Nanobody design against mycoredoxin 1

Mycoredoxin 1 is a small redox protein of actinomycetes. The site considered here consists mostly of loops, with a few helical residues. The binder is a 121-residue nanobody, numbered sequentially along its chain rather than by an antibody scheme.

Target sequence: MSNEQHVTIYAADWCPFCQRLRKALDRTETPYALVDVEADEQASEWVKSVNNGDRIVPTVKYSDGTTATNPAASEVRRKLEELQG

Starting nanobody: QVQLVESGGRLVQTGGSLRLSCAASGDTFRLINMGWFRQAPGKEREFVAAIDWFDGSTYYADSVAGRFTISRDNAKNTVALQMNSLKPEDTAIYYCAALLLSGNAASPLYWGQGTQVTVSS

Predicted complex (target, then binder):
Amino acid sequence: MSNEQHVTIYAADWCPFCQRLRKALDRTETPYALVDVEADEQASEWVKSVNNGDRIVPTVKYSDGTTATNPAASEVRRKLEELQG
Amino acid sequence: QVQLVESGGRLVQTGGSLRLSCAASGDTFRLINMGWFRQAPGKEREFVAAIDWFDGSTYYADSVAGRFTISRDNAKNTVALQMNSLKPEDTAIYYCAALLLSGNAASPLYWGQGTQVTVSS
């Protein structure tokens, strides 16, 4: 029953944009679940499906079904507040 | 697009050392990271090591940390993986990989054909 149910980050371990987003969210203790697209073929295909066929990371999926490609941490936090309220 | 060509894979004994090399050509202006993945028989491909093309920061999987060293030559668009203290579980096909910039995000991973490393017990 964690707040990770609202925010899921699809990422690759060595992607600098993924690292930057995660660091910013960790600094504010913003909850999220993490999915490694290199280790999960279904996740990789899903990321392609929401990015016109390209596996673009980081891609964020929210609990309401919407997505964001490489969003700012403030954008993620704002969306999370909406989803919690 | 980039093309990646690996070299250096061979049979070595446990405790031995091996150096892999990978050269990138093509759209190298967009490189943001280069690195190595490996796939052992019957297993999923796994991350090994990477280097940030801009600032030189290195990243290693826990299973290889302290034994493997990644390095780069930006002028030649090459990376090398120095593998020391090799173990039989390091046996795998090693793939060079590259991340390219697409807008302000990373996409997609480009792969080489792979080079076989076999560590005998």
């Amino acid at each position: 029953m964690s707040n990770e149910q609202h925010v899921t980050i699809y990422a690759a371990d060595w992607c600098p944009f993924c690292q930057r987003l995660r660091k910013a969210l960790d600094r504010t203790e913003t909850p999220y679940a993490l999915v490694d697209v290199e280790a999960d073929e279904q996740a990789s295909e899903w990321v392609k499906s929401v990015n016109n066929g390209d596996r673009i990371v980081p891609t964020v999926k929210y609990s309401d079904g919407t997505t964001a490609t490489n969003p700012a941490a403030s954008e993620v936090r704002r969306k999370l507040e909406e989803l919690q309220g | 697009q980039v093309q990646l060509v690996e070299s250096g894979g061979r049979l070595v004994q446990t405790g031995g050392s091996l150096r892999l090399s990978c050269a990138a050509s093509g759209d190298t202006f967009r490189l943001i990271n280069m690195g190595w993945f490996r796939q052992a028989p019957g297993k999923e491909r796994e991350f090994v090591a990477a280097i940030d093309w801009f600032d030189g920061s290195t990243y290693y999987a826990d299973s290889v940390a302290g034994r493997f060293t990644i390095s780069r030559d930006n002028a030649k668009n090459t990376v090398a993986l120095q593998m020391n203290s090799l173990k039989p579980e390091d046996t795998a096909i090693y793939y060079c990989a590259a991340l390219l910039l697409s807008g302000n995000a990373a996409s997609p991973l480009y792969w080489g054909q792979g080079t076989q490393v076999t560590v005998s017990s």

On the target, the site comprises loop residues A12, W14, C15, V37 to A39, D54 to V57 and N70, and helical residues P16, F17 and S44. All structures and effects on binding come from computational prediction, not from measurement. Every swap is made in the binder, on the running best. At first this is the starting nanobody, which the prediction cannot place reliably on the target.

Trial 1 makes A97Y and L99Q in CDR3, where neither old residue has contacts that can be assigned. Checked in silico, the pair looks like a downgrade and is dropped. The variant also lacks a reliable pose, so contacts offer no explanation.

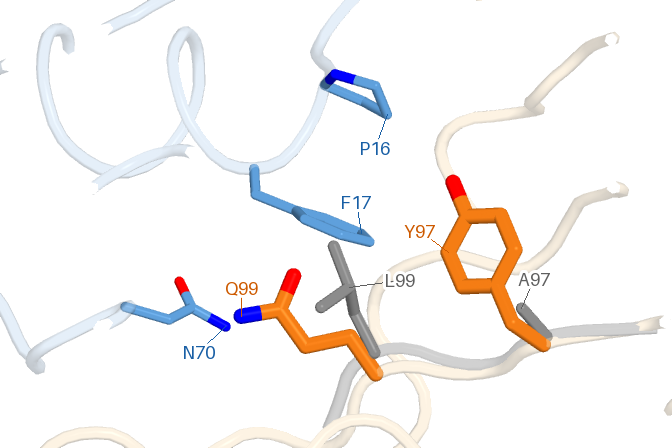
L99Q and A97Y near target P16, F17 and N70, with the old binder laid onto the new pose; in close-ups, old side chains are gray, new ones orange and target residues blue. Throughout, dashed lines are the polar contacts of just the one model drawn; a bond that most other predictions lack is treated as absent in the text.

Trial 2 makes L99M and P108A in CDR3, again without known contacts beforehand. This pair greatly strengthens the predicted interaction and is carried forward. The binder now has a defined pose, with M99 against target W14 and C15 and A108 grazing target R55 and I56. Flexible methionine may mold to the indole and the cysteine sulfur, while removing proline frees the loop backbone. This trial cannot separate the two effects.

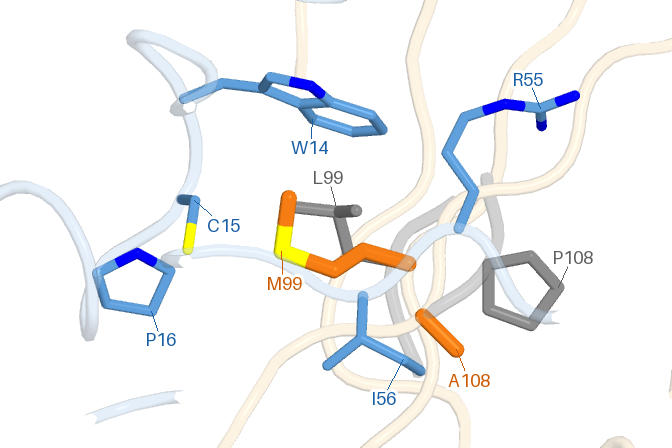
L99M and P108A with target W14, C15, P16, R55 and I56.

Trial 3 makes S102Y in CDR3, where serine only brushes target I56. Carrying it, the binder is predicted to bind better, and it becomes the running best. Y102 rests against I56, and covering that hydrophobic side chain with a ring probably outweighs the loss of a hydrogen bond from the binder's N104 backbone to target N70.

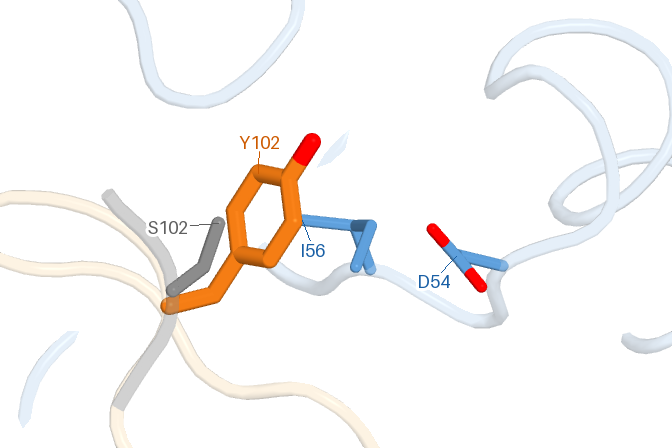
S102Y with target D54 and I56.

Trial 4 combines I32Q and G35A in CDR1 with L109V in CDR3. I32 lightly touches target F17, and G35 target W14. L109 lies against target R55 and V57 and hydrogen bonds to R55 through its backbone. Predicted binding drops sharply, and the swaps are discarded. Q32 skims target P16 and F17 and A35 presses on W14, while V109 loses V57 and some hydrogen bonding to R55. Binder E44 also leaves target A39, and binder A50 leaves W14. Valine may be too short, or the methyl at 35 may displace W14.

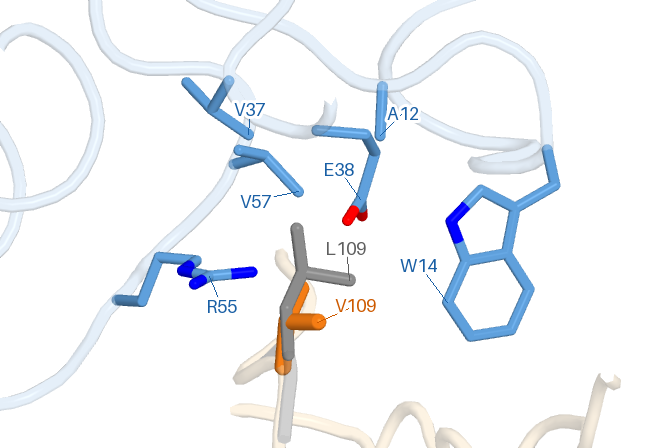
L109V with target A12, W14, V37, E38, R55 and V57.

Trial 5 makes D52E in CDR2 and A105G in CDR3. D52 has no persistent target contact, while A105 sits against target F17 and hydrogen bonds through its backbone to target N70. In silico the pair looks like an upgrade, and both are kept. E52 still makes no lasting contact, and G105 keeps the hydrogen bond but gives up F17. The contacts do not explain the gain, though glycine might let the loop turn with less strain.

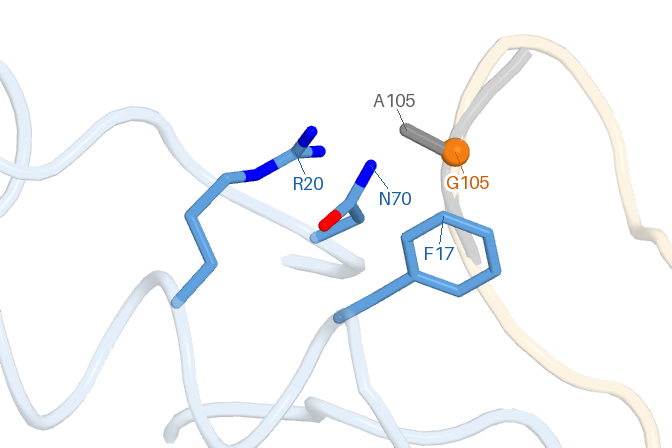
A105G with target F17, R20 and N70.

Trial 6 makes N104D at a CDR3 position that now has no regular contact with the target. The swap leaves the predicted interaction about as it was and is not adopted. D104 only grazes target N70, so its charge probably stays largely in solvent.

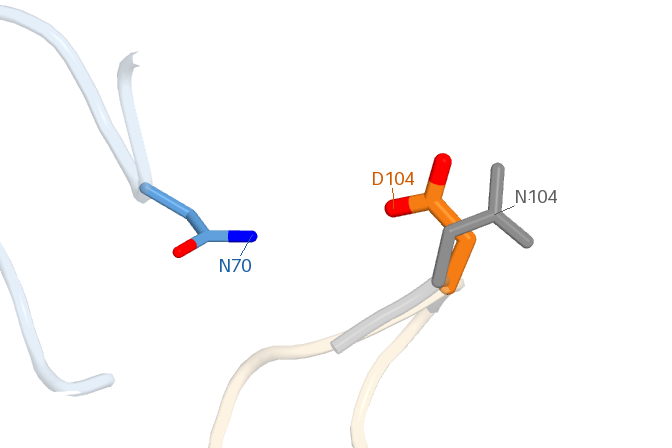
N104D with target N70.

Trial 7 makes F29L in CDR1, where phenylalanine has no stable target contact. With it, the binder is expected to bind much like the running best, which stays. L29 likewise finds no partner, consistent with a position outside the interface. Binder W111 loses its packing with target V37 at no evident cost.

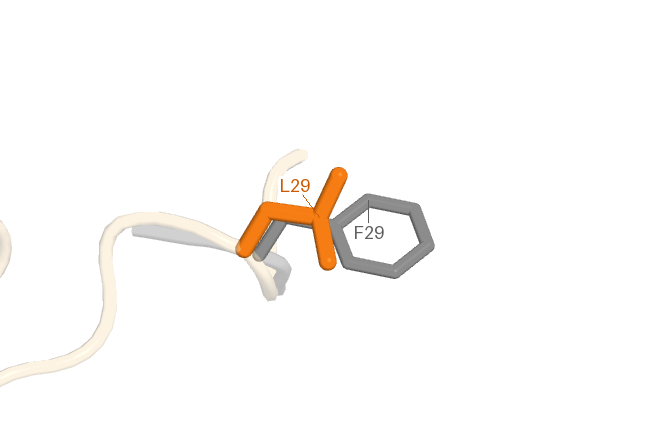
F29L, with no target residue close enough to be drawn.

Trial 8 combines N33R in CDR1 with A98I and S107L in CDR3. N33 lies against target W14, A98 barely reaches it, and S107 forms a backbone-to-backbone hydrogen bond with target V57. Computed binding falls steeply, and the set is rejected. R33 hydrogen bonds to the W14 backbone and adds target P16, I98 still only brushes W14, and L107 adds target C15, P16 and F17 while keeping its bond. However, binder A106 loses its packing on target N70, and binder W111 loses its packing on target V37 and its hydrogen bond to target E38. The added bulk may lever the binder away from these established contacts.

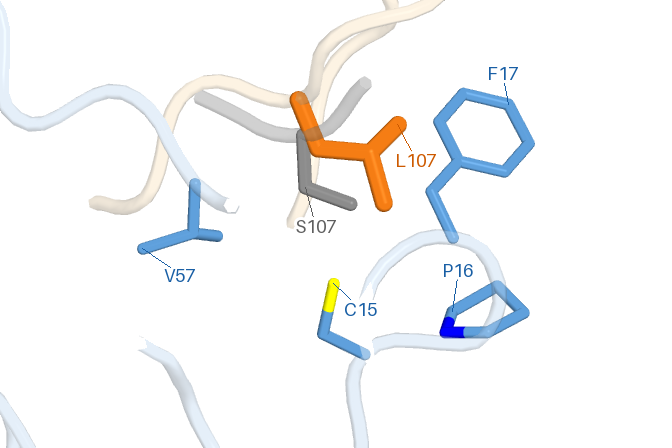
S107L with target C15, P16, F17 and V57.

Trial 9 makes G35D in CDR1 with S107T and A108V in CDR3. G35 is just in touch with target W14, S107 pairs with the backbone of target V57, and A108 skims target R55 and I56. Checked computationally, this looks like a major downgrade and is set aside. No reliable pose remains. A charge beside the indole could be responsible, as could β-branched side chains where the two backbones approach closely.

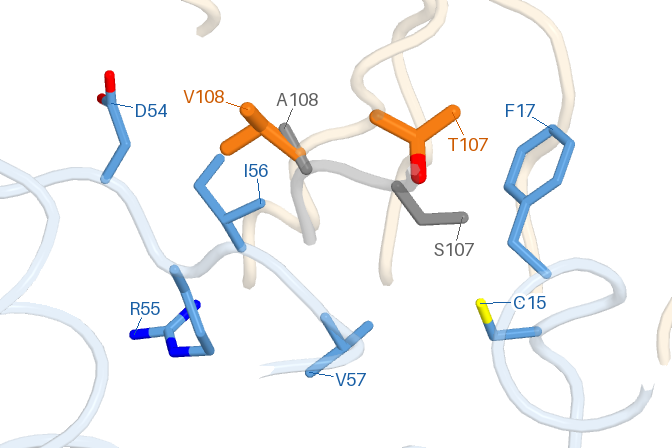
S107T and A108V, laid onto the earlier design's pose, with target C15, F17, D54, R55, I56 and V57.

Trial 10 pairs G35M in CDR1 with Y110R in CDR3. G35 lightly contacts target W14, and Y110 target D54 and R55. The pair greatly weakens the predicted interaction and is not kept. The binder can no longer be placed with confidence. Methionine may take space that W14 needs, and arginine may be repelled by R55 despite the neighboring aspartate.

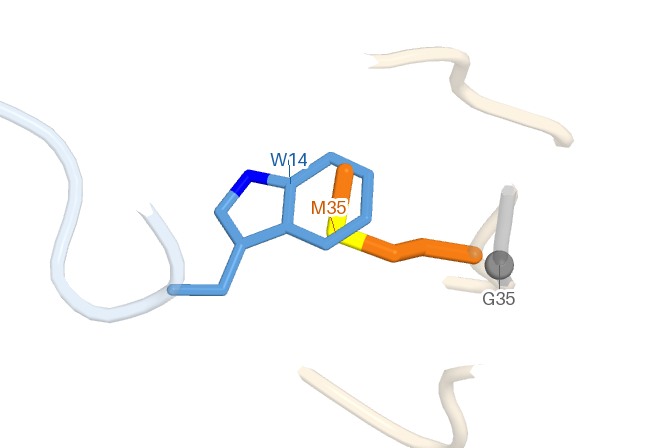
G35M, laid onto the earlier design's pose, with target W14.

Trial 11 makes A108P alone, restoring the starting residue where CDR3 brushes target R55 and I56. Carrying it, the binder is predicted to bind far worse, so alanine stays. The defined pose disappears, which suggests that removing this proline matters in trial 2. Its ring probably distorts the backbone between binder positions 107 and 109, which hydrogen bond to target V57 and R55, respectively.

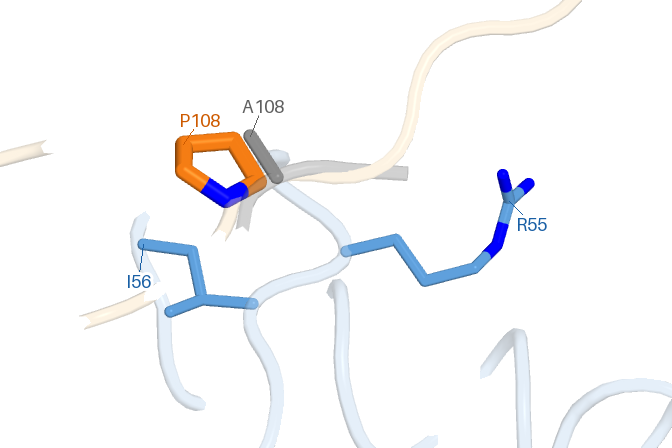
A108P with target R55 and I56.

Trial 12 makes L109F alone in CDR3, replacing the leucine that contacts target R55 and V57 and hydrogen bonds to R55. Modelled binding drops sharply, and leucine is retained. The variant has no dependable pose. Taken with the valine in trial 4, this suggests a closely fitted space that a rigid ring overfills and a shorter side chain may underfill.

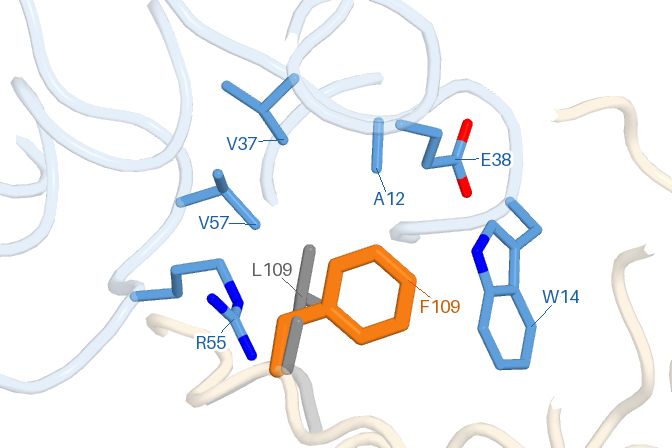
L109F with target A12, W14, V37, E38, R55 and V57.

Trial 13 makes A108S and Y110M in CDR3. Both old residues lightly touch target R55, with A108 also near target I56 and Y110 near target D54. In silico the pair looks like a large downgrade and is dropped. S108 grazes only R55, and M110 has no lasting contact. Binder I32 settles against target F17, but binder W111 loses its packing on target V37 and its hydrogen bond to target E38. The old residues may support this end of CDR3 more than their light contacts imply.

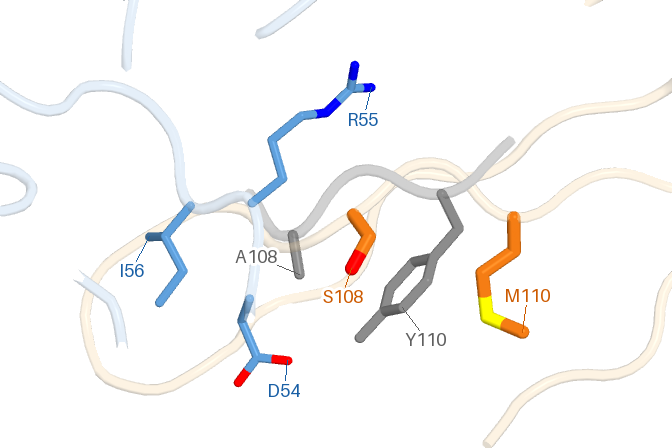
A108S and Y110M with target D54, R55 and I56.

Trial 14 combines A50S and S57T in CDR2 with S107A in CDR3. A50 sits against target W14, binder S57 has no steady partner, and S107 pairs with the backbone of target V57. Together the swaps strengthen the predicted interaction, and all are carried forward. S50 keeps W14 and T57 remains without a partner. A107 keeps its hydrogen bond and now meets target F17, as does binder I32. A small nonpolar group at 107 may suit that ring without the crowding of leucine or threonine, although no swap is tested alone.

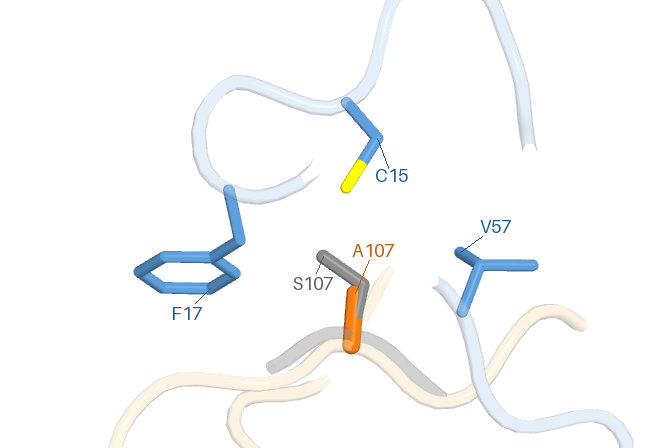
S107A with target C15, F17 and V57.

Trial 15 makes N33I and G35W in CDR1 with M99F in CDR3. All three old residues touch target W14, G35 only faintly, and M99 also contacts target C15. This variant is predicted to bind far worse than the running best and is discarded. It has no trustworthy pose, plausibly because two new rings crowd the space that W14 occupies.

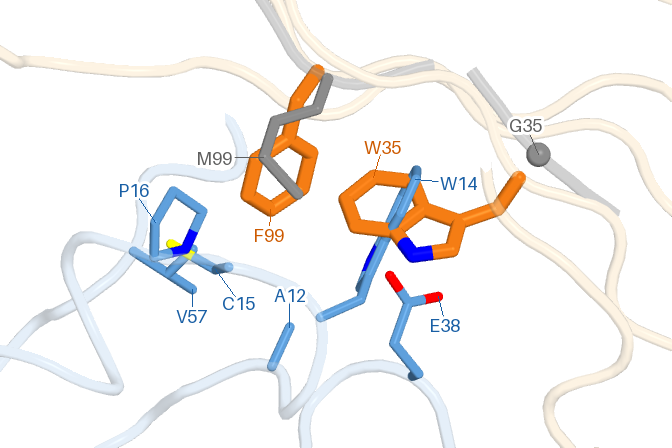
M99F and G35W, laid onto the earlier design's pose, with target A12, W14, C15, P16, E38 and V57.

Trial 16 pairs E52D in CDR2 with M99D in CDR3. E52 has no persistent target contact, whereas M99 lies against target W14 and C15. Predicted binding falls steeply, and neither swap is kept. The pose is again unresolved. Burying a carboxylate against a nonpolar surface is the likelier cause, since earlier designs hold a pose with D52.

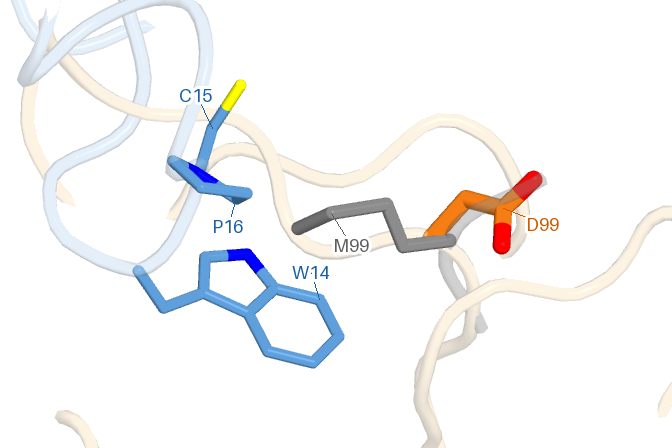
M99D, laid onto the earlier design's pose, with target W14, C15 and P16.

Trial 17 makes S50Y in CDR2 and A106V in CDR3, where S50 contacts target W14 and A106 contacts target N70. Checked in silico, the pair looks like a downgrade and is not adopted. Y50 stays on W14, V106 adds target I56 and V57, and binder N33 gains a hydrogen bond to the W14 backbone, but binder I32 loses its packing on target F17. The larger side chains may shift the binder, although the contacts do not clearly explain the decline.

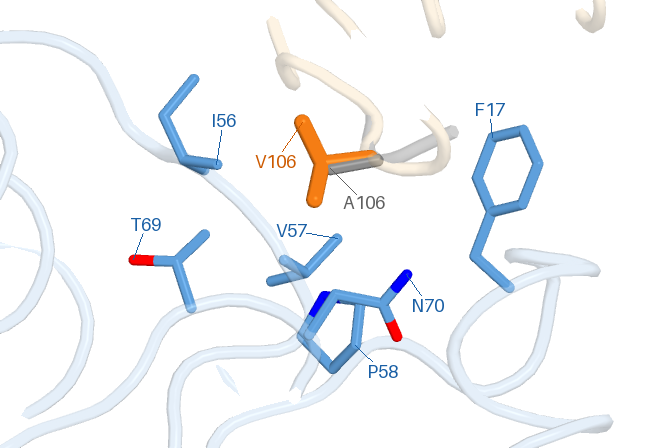
A106V with target F17, I56, V57, P58, T69 and N70.

The overall best is the design from trial 14, carrying A50S, D52E, S57T, L99M, S102Y, A105G, S107A and P108A. It has a confidently modelled interface and is predicted to bind far better than the starting nanobody.

Final nanobody: QVQLVESGGRLVQTGGSLRLSCAASGDTFRLINMGWFRQAPGKEREFVASIEWFDGTTYYADSVAGRFTISRDNAKNTVALQMNSLKPEDTAIYYCAAMLLYGNGAAALYWGQGTQVTVSS

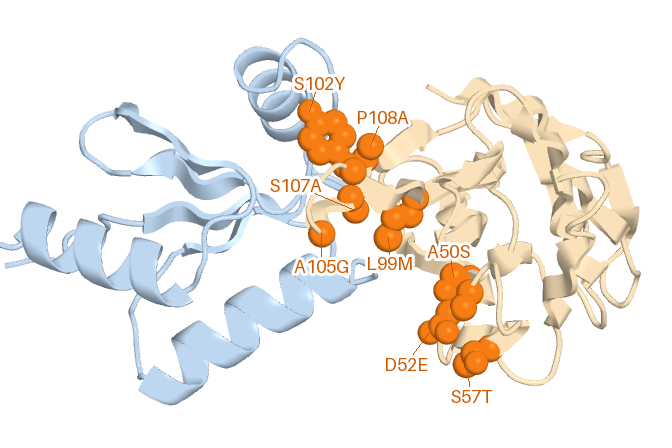
The whole final complex, with the target pale blue, the binder pale orange and side chains that differ from the start as orange spheres.

The predictions favor a binder that surrounds target W14 while leaving it room. Binder N33, F37, S50, A97 and M99 line this residue, with flexible, nonpolar methionine at 99 also reaching target C15. Glycine appears preferable at binder position 35, since every variant replacing it fares far worse, though always alongside other swaps. Target F17 takes nonpolar contacts from binder I32, L101 and A107, and target I56 favors a large side chain such as tyrosine at binder position 102.

The predictions also favor a CDR3 backbone that lies close to the target, hydrogen bonding from binder G105 to target N70, from A107 to target V57 and from L109 to target R55. This stretch does best with small residues from 105 to 108, leucine at 109 and the original tyrosine at 110. In the binder's framework, W111 contacts target V37, E38 and R55 and hydrogen bonds to E38, while E44 meets target A39. The clearest things to avoid are proline at binder position 108 and phenylalanine at 109. Combined swaps also argue against charge or added bulk beside target W14, and against large or branched side chains at binder positions 106 to 108, even when they add contacts.